The surface this nanobody covers is a largely helical patch on a DUF3037 domain-containing protein from Gammaproteobacteria, where hydrophobic side chains lie among glutamates and arginines. Every outcome below is a prediction drawn from computer models of the two proteins together, and no structure or affinity has been measured.

Target: MKNLVRYSVIRFMPFAETQEFANVGIVIHAPHIGSVLFKLANKRFSRVTQFFDDLDGQLYANAIEMFWHELQRVQDFAKNMRGKELAAFMDEVTRQREGFLTFSETAVLLTSESLETVLEMLFQQYVGRSFNTKEHRETLRVLI

Starting nanobody: EVQLVESGGGLVQAGGSLRLSCVASGINFDGEFTAWYRQPPGNERDWVATILTFFILYADSVKGRFTVSRDNAKNTLYLQMNSLEPEDTATYYCWDSEGKIWGQGTLVTVSS

Co-folded model of the target and the binder:
Amino acid sequence: MKNLVRYSVIRFMPFAETQEFANVGIVIHAPHIGSVLFKLANKRFSRVTQFFDDLDGQLYANAIEMFWHELQRVQDFAKNMRGKELAAFMDEVTRQREGFLTFSETAVLLTSESLETVLEMLFQQYVGRSFNTKEHRETLRVLI
Amino acid sequence: EVQLVESGGGLVQAGGSLRLSCVASGINFDGEFTAWYRQPPGNERDWVATILTFFILYADSVKGRFTVSRDNAKNTLYLQMNSLEPEDTATYYCWDSEGKIWGQGTLVTVSS
């Protein structure tokens, strides 16, 4: 059986004027199941902190830690939501806001894999090295 | 003992405004999440708004009309309701994640 999974990419964008960003996480939800999962890069993700080497050394680490706690609150709050209610709630969660961490527009996929497997696949695709090691590095260099 | 007490409900004309309050005792609102729900007559409770640490979240049906806020010094959650419509008629409840409790509710009736 395939299920609809909705997801957003979490981006670290410390410079609004240049809109340079690095992908640092994934959040997903499956309305029919009523589940929200997320994964964030380590708060000591040295490639990102070296990419933005002019920043305060704790800026990224603090942003990631704060966002991790907030996403846990989102996950806990959403435990009893499903269907249209969950989708609308997560659209509100992922809307654009001021801040160093933002969400991409919500995307959709249809899958028979577990949500945990989907989360790991998306994290590897957008954040990790296994799908795009060379392309990922070239993309970061271009965005500088 | 942990308790949430809602107040501020009443009868109001369509297009009017009300401000609801939820006072907590036995717990603090700061640092966790709190929410407003509503239960229209004969229906289940619907989510209205949630205040987390950084995110303030609204249901589509109330965006732009309702504002949630929190005064940590008074340990009070507020819901400012503007441009009220008859569909907003419901008993309004606050919820707190730390105490995992509901308040007793406050009735809002919006007449046309």

Residues are numbered sequentially along each chain, without an antibody scheme. At the start, the binder's CDR2 loop runs from the target's Met66, Phe67 and Glu70 across to Phe89, Glu92 and Val93, while CDR1, CDR2 and framework side chains gather around the target's Phe77. All swaps are in the binder, each made on the best design so far and compared with it.

What does Thr53Val do in CDR2?

Result: The design ranks about the same, and the swap is not kept. Valine trades threonine's hydrogen bond to the target's Arg73 for nonpolar contact with it, apparently an even exchange. The backbone bond to the target's Glu70 remains.

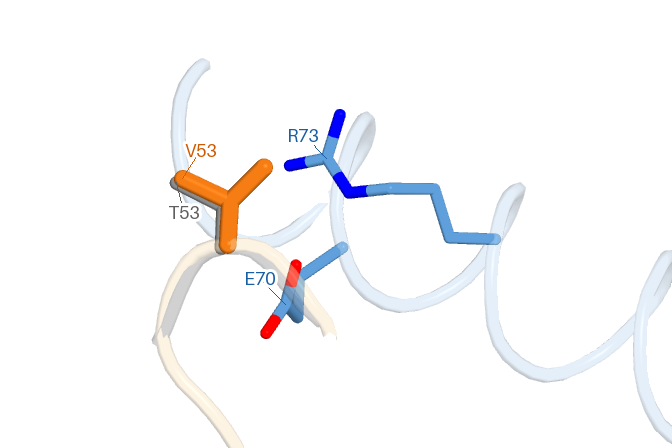
Thr53Val beside the target's Glu70 and Arg73, with the old side chain gray, the new one orange and target residues blue. In every panel, a dashed line is a polar contact in that particular model; the text counts only contacts that most of the models share.

How does Phe55Met + Ile56Thr fare, further along CDR2?

Result: Predicted affinity rises, and both swaps carry forward. Methionine keeps phenylalanine's contacts with the target's Phe67, Glu70 and Phe103 but gives up Val74, Val93 and Arg97. Ile56 only grazed the target, whereas Thr56 makes backbone hydrogen bonds to its Arg95 and Arg97. Flexible methionine may let the loop settle, though neither swap can be credited alone.

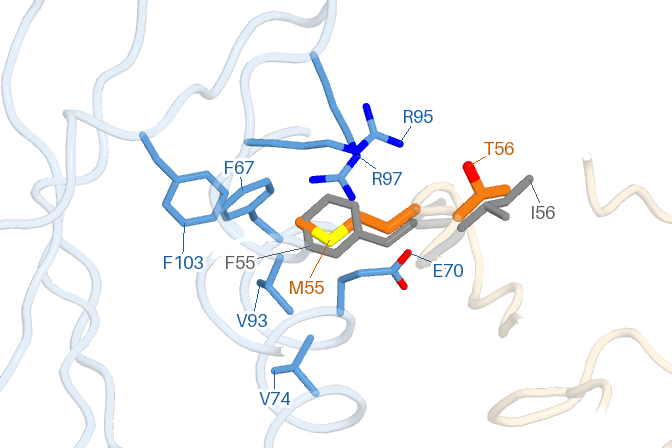
Phe55Met + Ile56Thr with target residues including Phe67, Arg95, Arg97 and Phe103.

What follows from Tyr58Trp, also in CDR2?

Result: This design ranks lower and is dropped. The backbone bond to the target's Glu92 survives, but the binder's Glu32 and Leu52 lose contacts with the target's Arg73, and binder Lys63 nears the like-charged target Arg95. The larger ring may shift the binder.

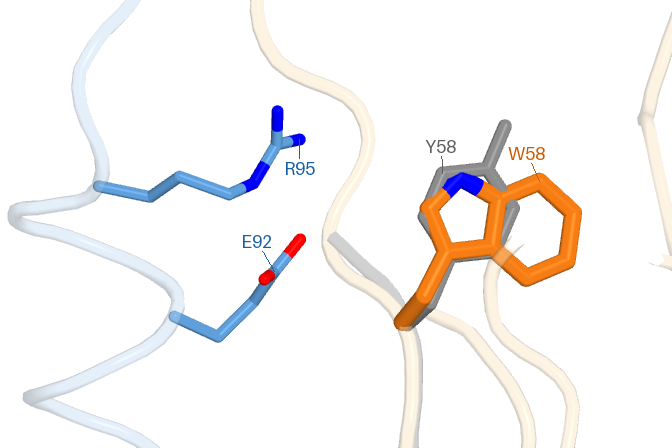
Tyr58Trp near the target's Glu92 and Arg95.

And Leu57Gln + Tyr58Asn?

Result: The predicted loss is large, with no reliable bound arrangement, so the pair is discarded. Leu57 had rested against the target's Phe89, Glu92 and Val93. Polar glutamine plausibly suits that mostly oily spot poorly, but Asn58 may contribute.

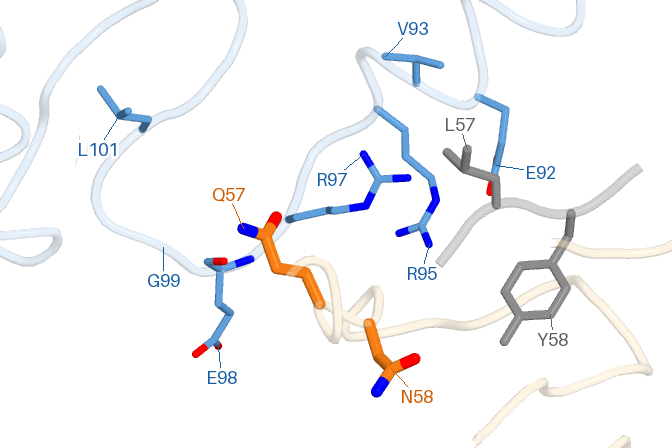
Leu57Gln + Tyr58Asn laid onto the earlier design's pose, near target residues including Glu92, Val93 and Arg95.

What happens with Thr50Ile + Leu52Pro in CDR2?

Result: The pair is expected to hurt and is not kept. Ile50 adds the target's Phe89 to threonine's contact with Phe77, and Pro52 keeps leucine's neighbors, target Glu70 and Arg73, gaining a backbone bond to the latter. However, binder Glu32 loses its salt bridge and backbone bond to that arginine, perhaps because rigid proline reshapes the loop.

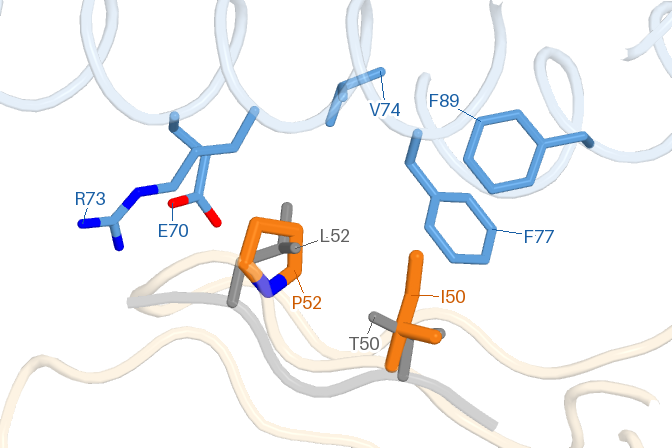
Thr50Ile + Leu52Pro with target residues including Arg73, Phe77 and Phe89.

How does Glu32Met + Leu57Arg, spanning CDR1 and CDR2, compare?

Result: It ranks far lower and is set aside, with no dependable model of the complex. Methionine cannot form Glu32's salt bridge to the target's Arg73, and arginine brings a charge where leucine met the target's Phe89 and Val93. Either could be responsible.

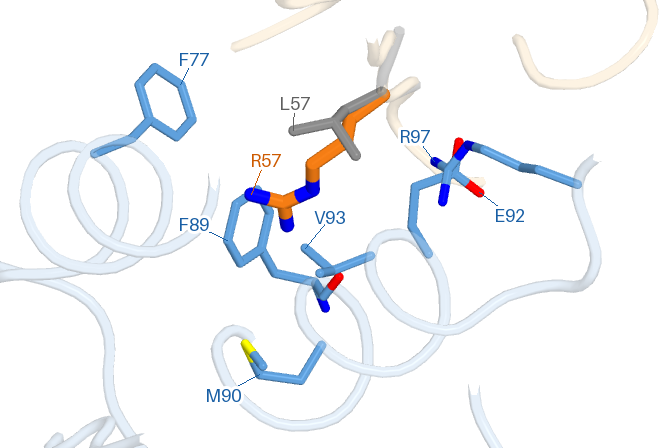
Leu57Arg laid onto the earlier design's pose, near target residues including Phe89, Glu92 and Val93.

What is the effect of Gly31Asp in CDR1?

Result: Predicted affinity falls, so glycine stays. It scarcely reached the target's Arg73, to which Asp31 makes a backbone hydrogen bond. Binder Glu32, though, loses its own backbone bond and salt bridge there, so the new acid seems to disrupt more than it adds.

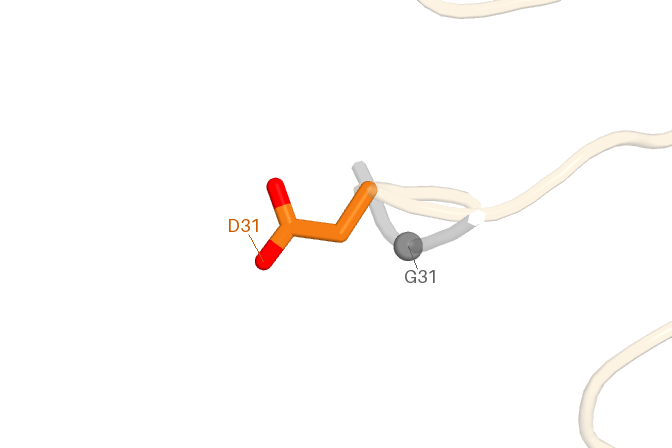
Gly31Asp, with no target residue close enough to be drawn.

Where does Thr53Val + Phe54Leu rank?

Result: It ranks higher and becomes the best design so far. Val53 replaces threonine's side-chain hydrogen bonds with nonpolar contact to the target's Arg73. Leu54 keeps phenylalanine's partners, target Met66, Phe67 and Glu70, and binder Met55 now reaches target Val93 and Arg97, although binder Glu32 loses its backbone bond to Arg73. Thr53Val was neutral earlier, which points toward the smaller leucine, but that test had different neighbors in the loop.

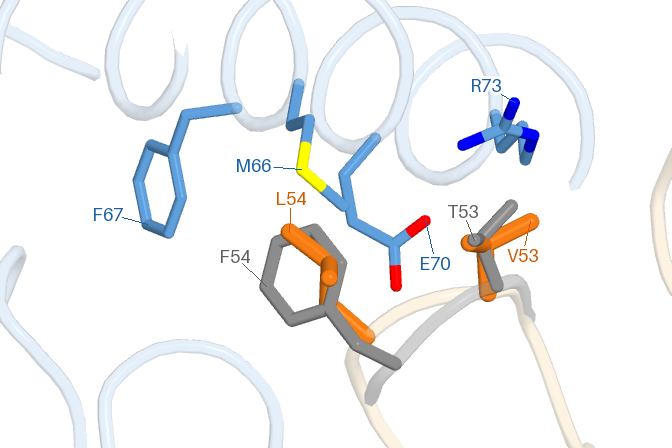
Thr53Val + Phe54Leu beside the target's Met66, Phe67, Glu70 and Arg73.

What does Leu57Val bring?

Result: It brings a predicted loss, and leucine stays. Valine touches the same target residues, Phe89, Glu92 and Val93, but binder Met55 comes away from the target's Phe67 and Phe103. The shorter, branched side chain probably seats the loop differently.

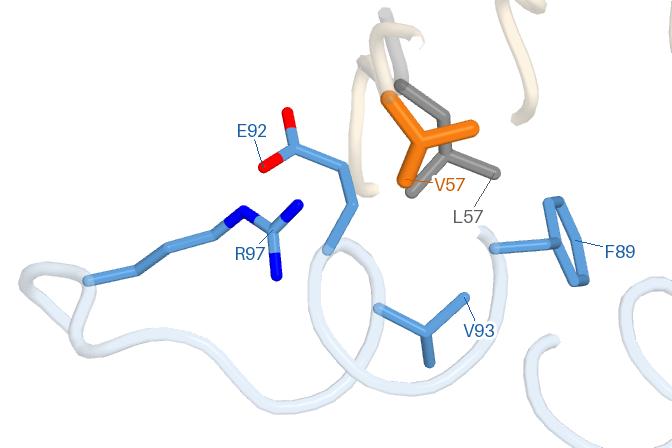
Leu57Val with the target's Phe89, Glu92, Val93 and Arg97.

How about Phe33Leu in CDR1?

Result: The swap is expected to help and carries forward. Phenylalanine lay against the target's Asp76 and Phe77, whereas leucine meets Arg73 and Phe77. The binder's Trp95, in CDR3, now also touches that target phenylalanine, suggesting that the smaller side chain allows a closer fit around it.

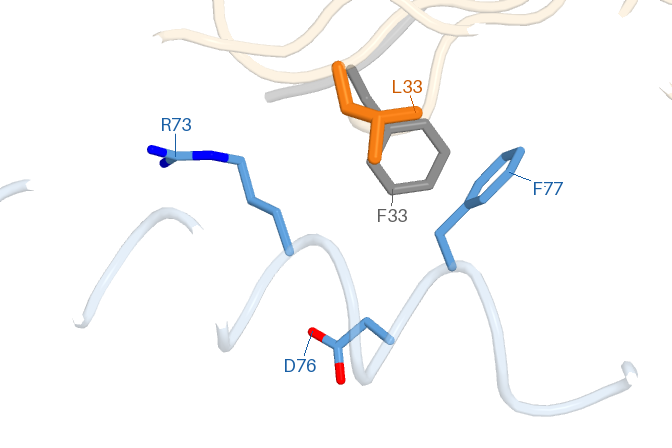
Phe33Leu beside the target's Arg73, Asp76 and Phe77.

What comes of Leu57Tyr?

Result: Predicted affinity falls sharply, and the swap is dropped. Tyrosine keeps leucine's contacts and adds the target's Val74 and Arg97. Yet binder Leu54 loses target Phe67, binder Met55 loses target Val93 and Phe103, and binder Lys63 approaches target Arg95. The ring appears to gain its contacts by displacing its neighbors.

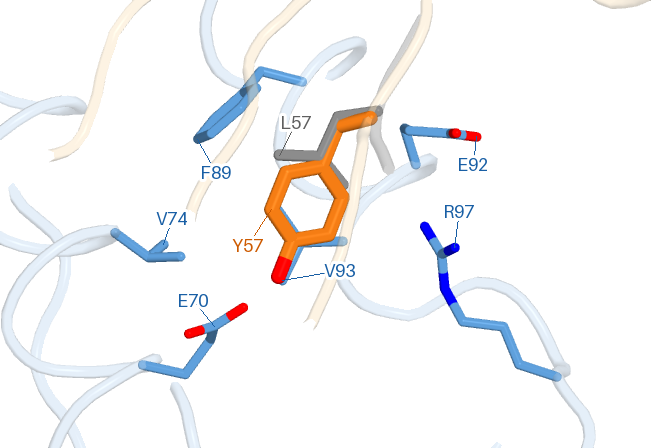
Leu57Tyr among target residues including Val74, Phe89, Val93 and Arg97.

How does Val53Ser + Tyr58Ser perform?

Result: The design ranks lower and is not kept. Both positions retain their backbone bonds, to the target's Glu70 and Glu92 respectively. Ser53 lacks valine's contact with target Arg73, and binder Met55 loses target Phe67, Val93 and Phe103. Small serines may support the loop less well, though their effects cannot be separated.

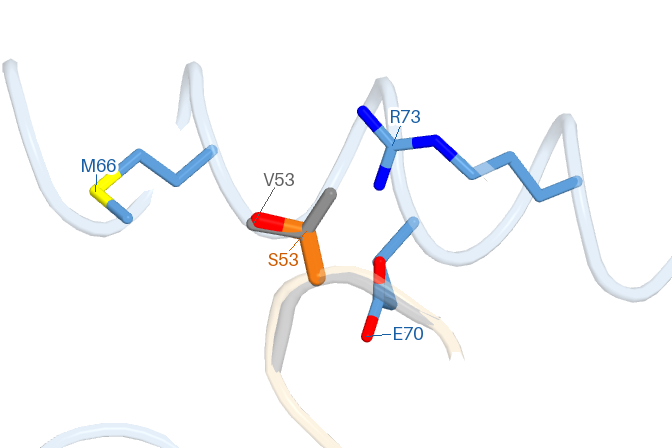
Val53Ser near the target's Met66, Glu70 and Arg73.

What about Glu32Phe + Leu57Asn?

Result: A large loss is predicted, with no trustworthy placement of the binder, and the pair is discarded. Glu32 by now only brushes the target's Arg73, so suspicion falls on polar asparagine replacing leucine against target Phe89 and Val93. A clash from Phe32 remains possible.

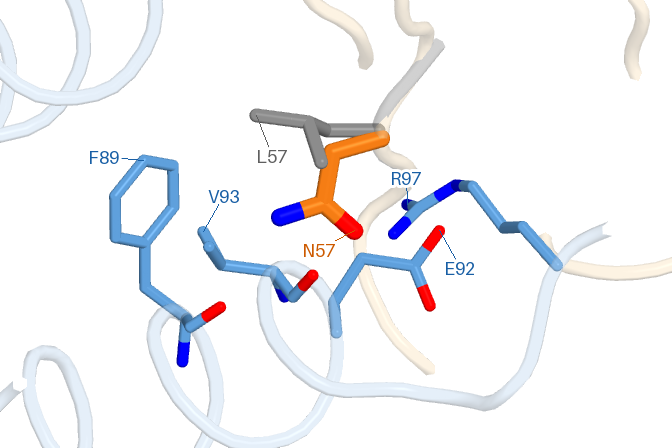
Leu57Asn laid onto the earlier design's pose, near the target's Phe89, Glu92, Val93 and Arg97.

What does Met55Val change?

Result: The design ranks much lower, so methionine stays. It touched the target's Phe67, Glu70, Val93, Arg97 and Phe103, while valine retains only Arg97 and loses the backbone bond to Glu70. Binder Leu52 and Val53 also leave target Arg73, and binder Thr56 loses its bond to target Arg95. Valine seems too short for a pocket that methionine and phenylalanine both reach into.

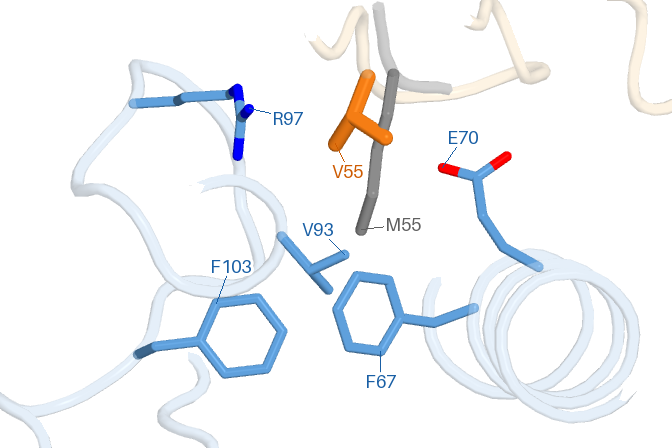
Met55Val with the target's Phe67, Glu70, Val93, Arg97 and Phe103.

And what of Leu52Tyr + Leu57Val?

Result: This pair is expected to hurt badly and is dropped; its bound position is too uncertain to read contacts from. Leu57Val alone was a milder loss in an earlier background, so bulky tyrosine probably adds harm where Leu52 lay against the target's Glu70 and Arg73.

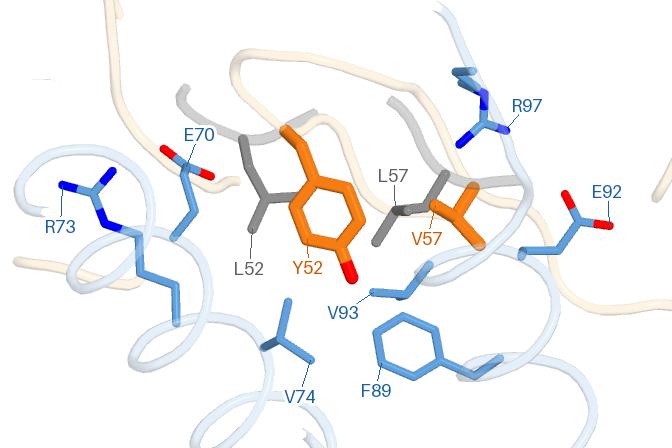
Leu52Tyr + Leu57Val laid among target residues including Glu70, Arg73, Phe89 and Val93.

The best design overall carries Phe33Leu + Thr53Val + Phe54Leu + Phe55Met + Ile56Thr. It ranks far higher than the start, and its interface is predicted with confidence.

Final nanobody: EVQLVESGGGLVQAGGSLRLSCVASGINFDGELTAWYRQPPGNERDWVATILVLMTLYADSVKGRFTVSRDNAKNTLYLQMNSLEPEDTATYYCWDSEGKIWGQGTLVTVSS

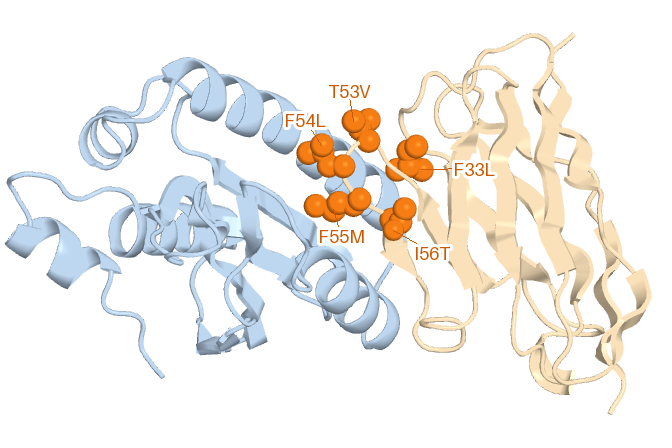
The final complex, with the target pale blue, the binder pale orange and side chains that differ from the start as orange spheres.

For this target, the predictions favor a CDR2 with closely fitted hydrophobic side chains: leucine at 54 against the target's Met66 and Phe67, long, flexible methionine at 55 reaching its Phe103, and leucine at 57 against its Phe89 and Val93. Binder Leu52 and Val53 lie along target Arg73, while binder Leu33, Ala35, Tyr37, Trp47, Thr50 and Trp95 surround target Phe77.

The favored polar contacts come mostly through backbone hydrogen bonds, from binder positions 53 to 55 to target Glu70, binder Thr56 to target Arg95 and Arg97, and binder Tyr58 to target Glu92, which also forms a salt bridge with binder Lys63. The predictions argue against shorter or bulkier side chains at binder position 57, valine at 55, tryptophan at 58 and aspartate at 31. Polar or charged residues at 57, and proline or tyrosine at 52, also look unfavorable, though they were tried only in pairs.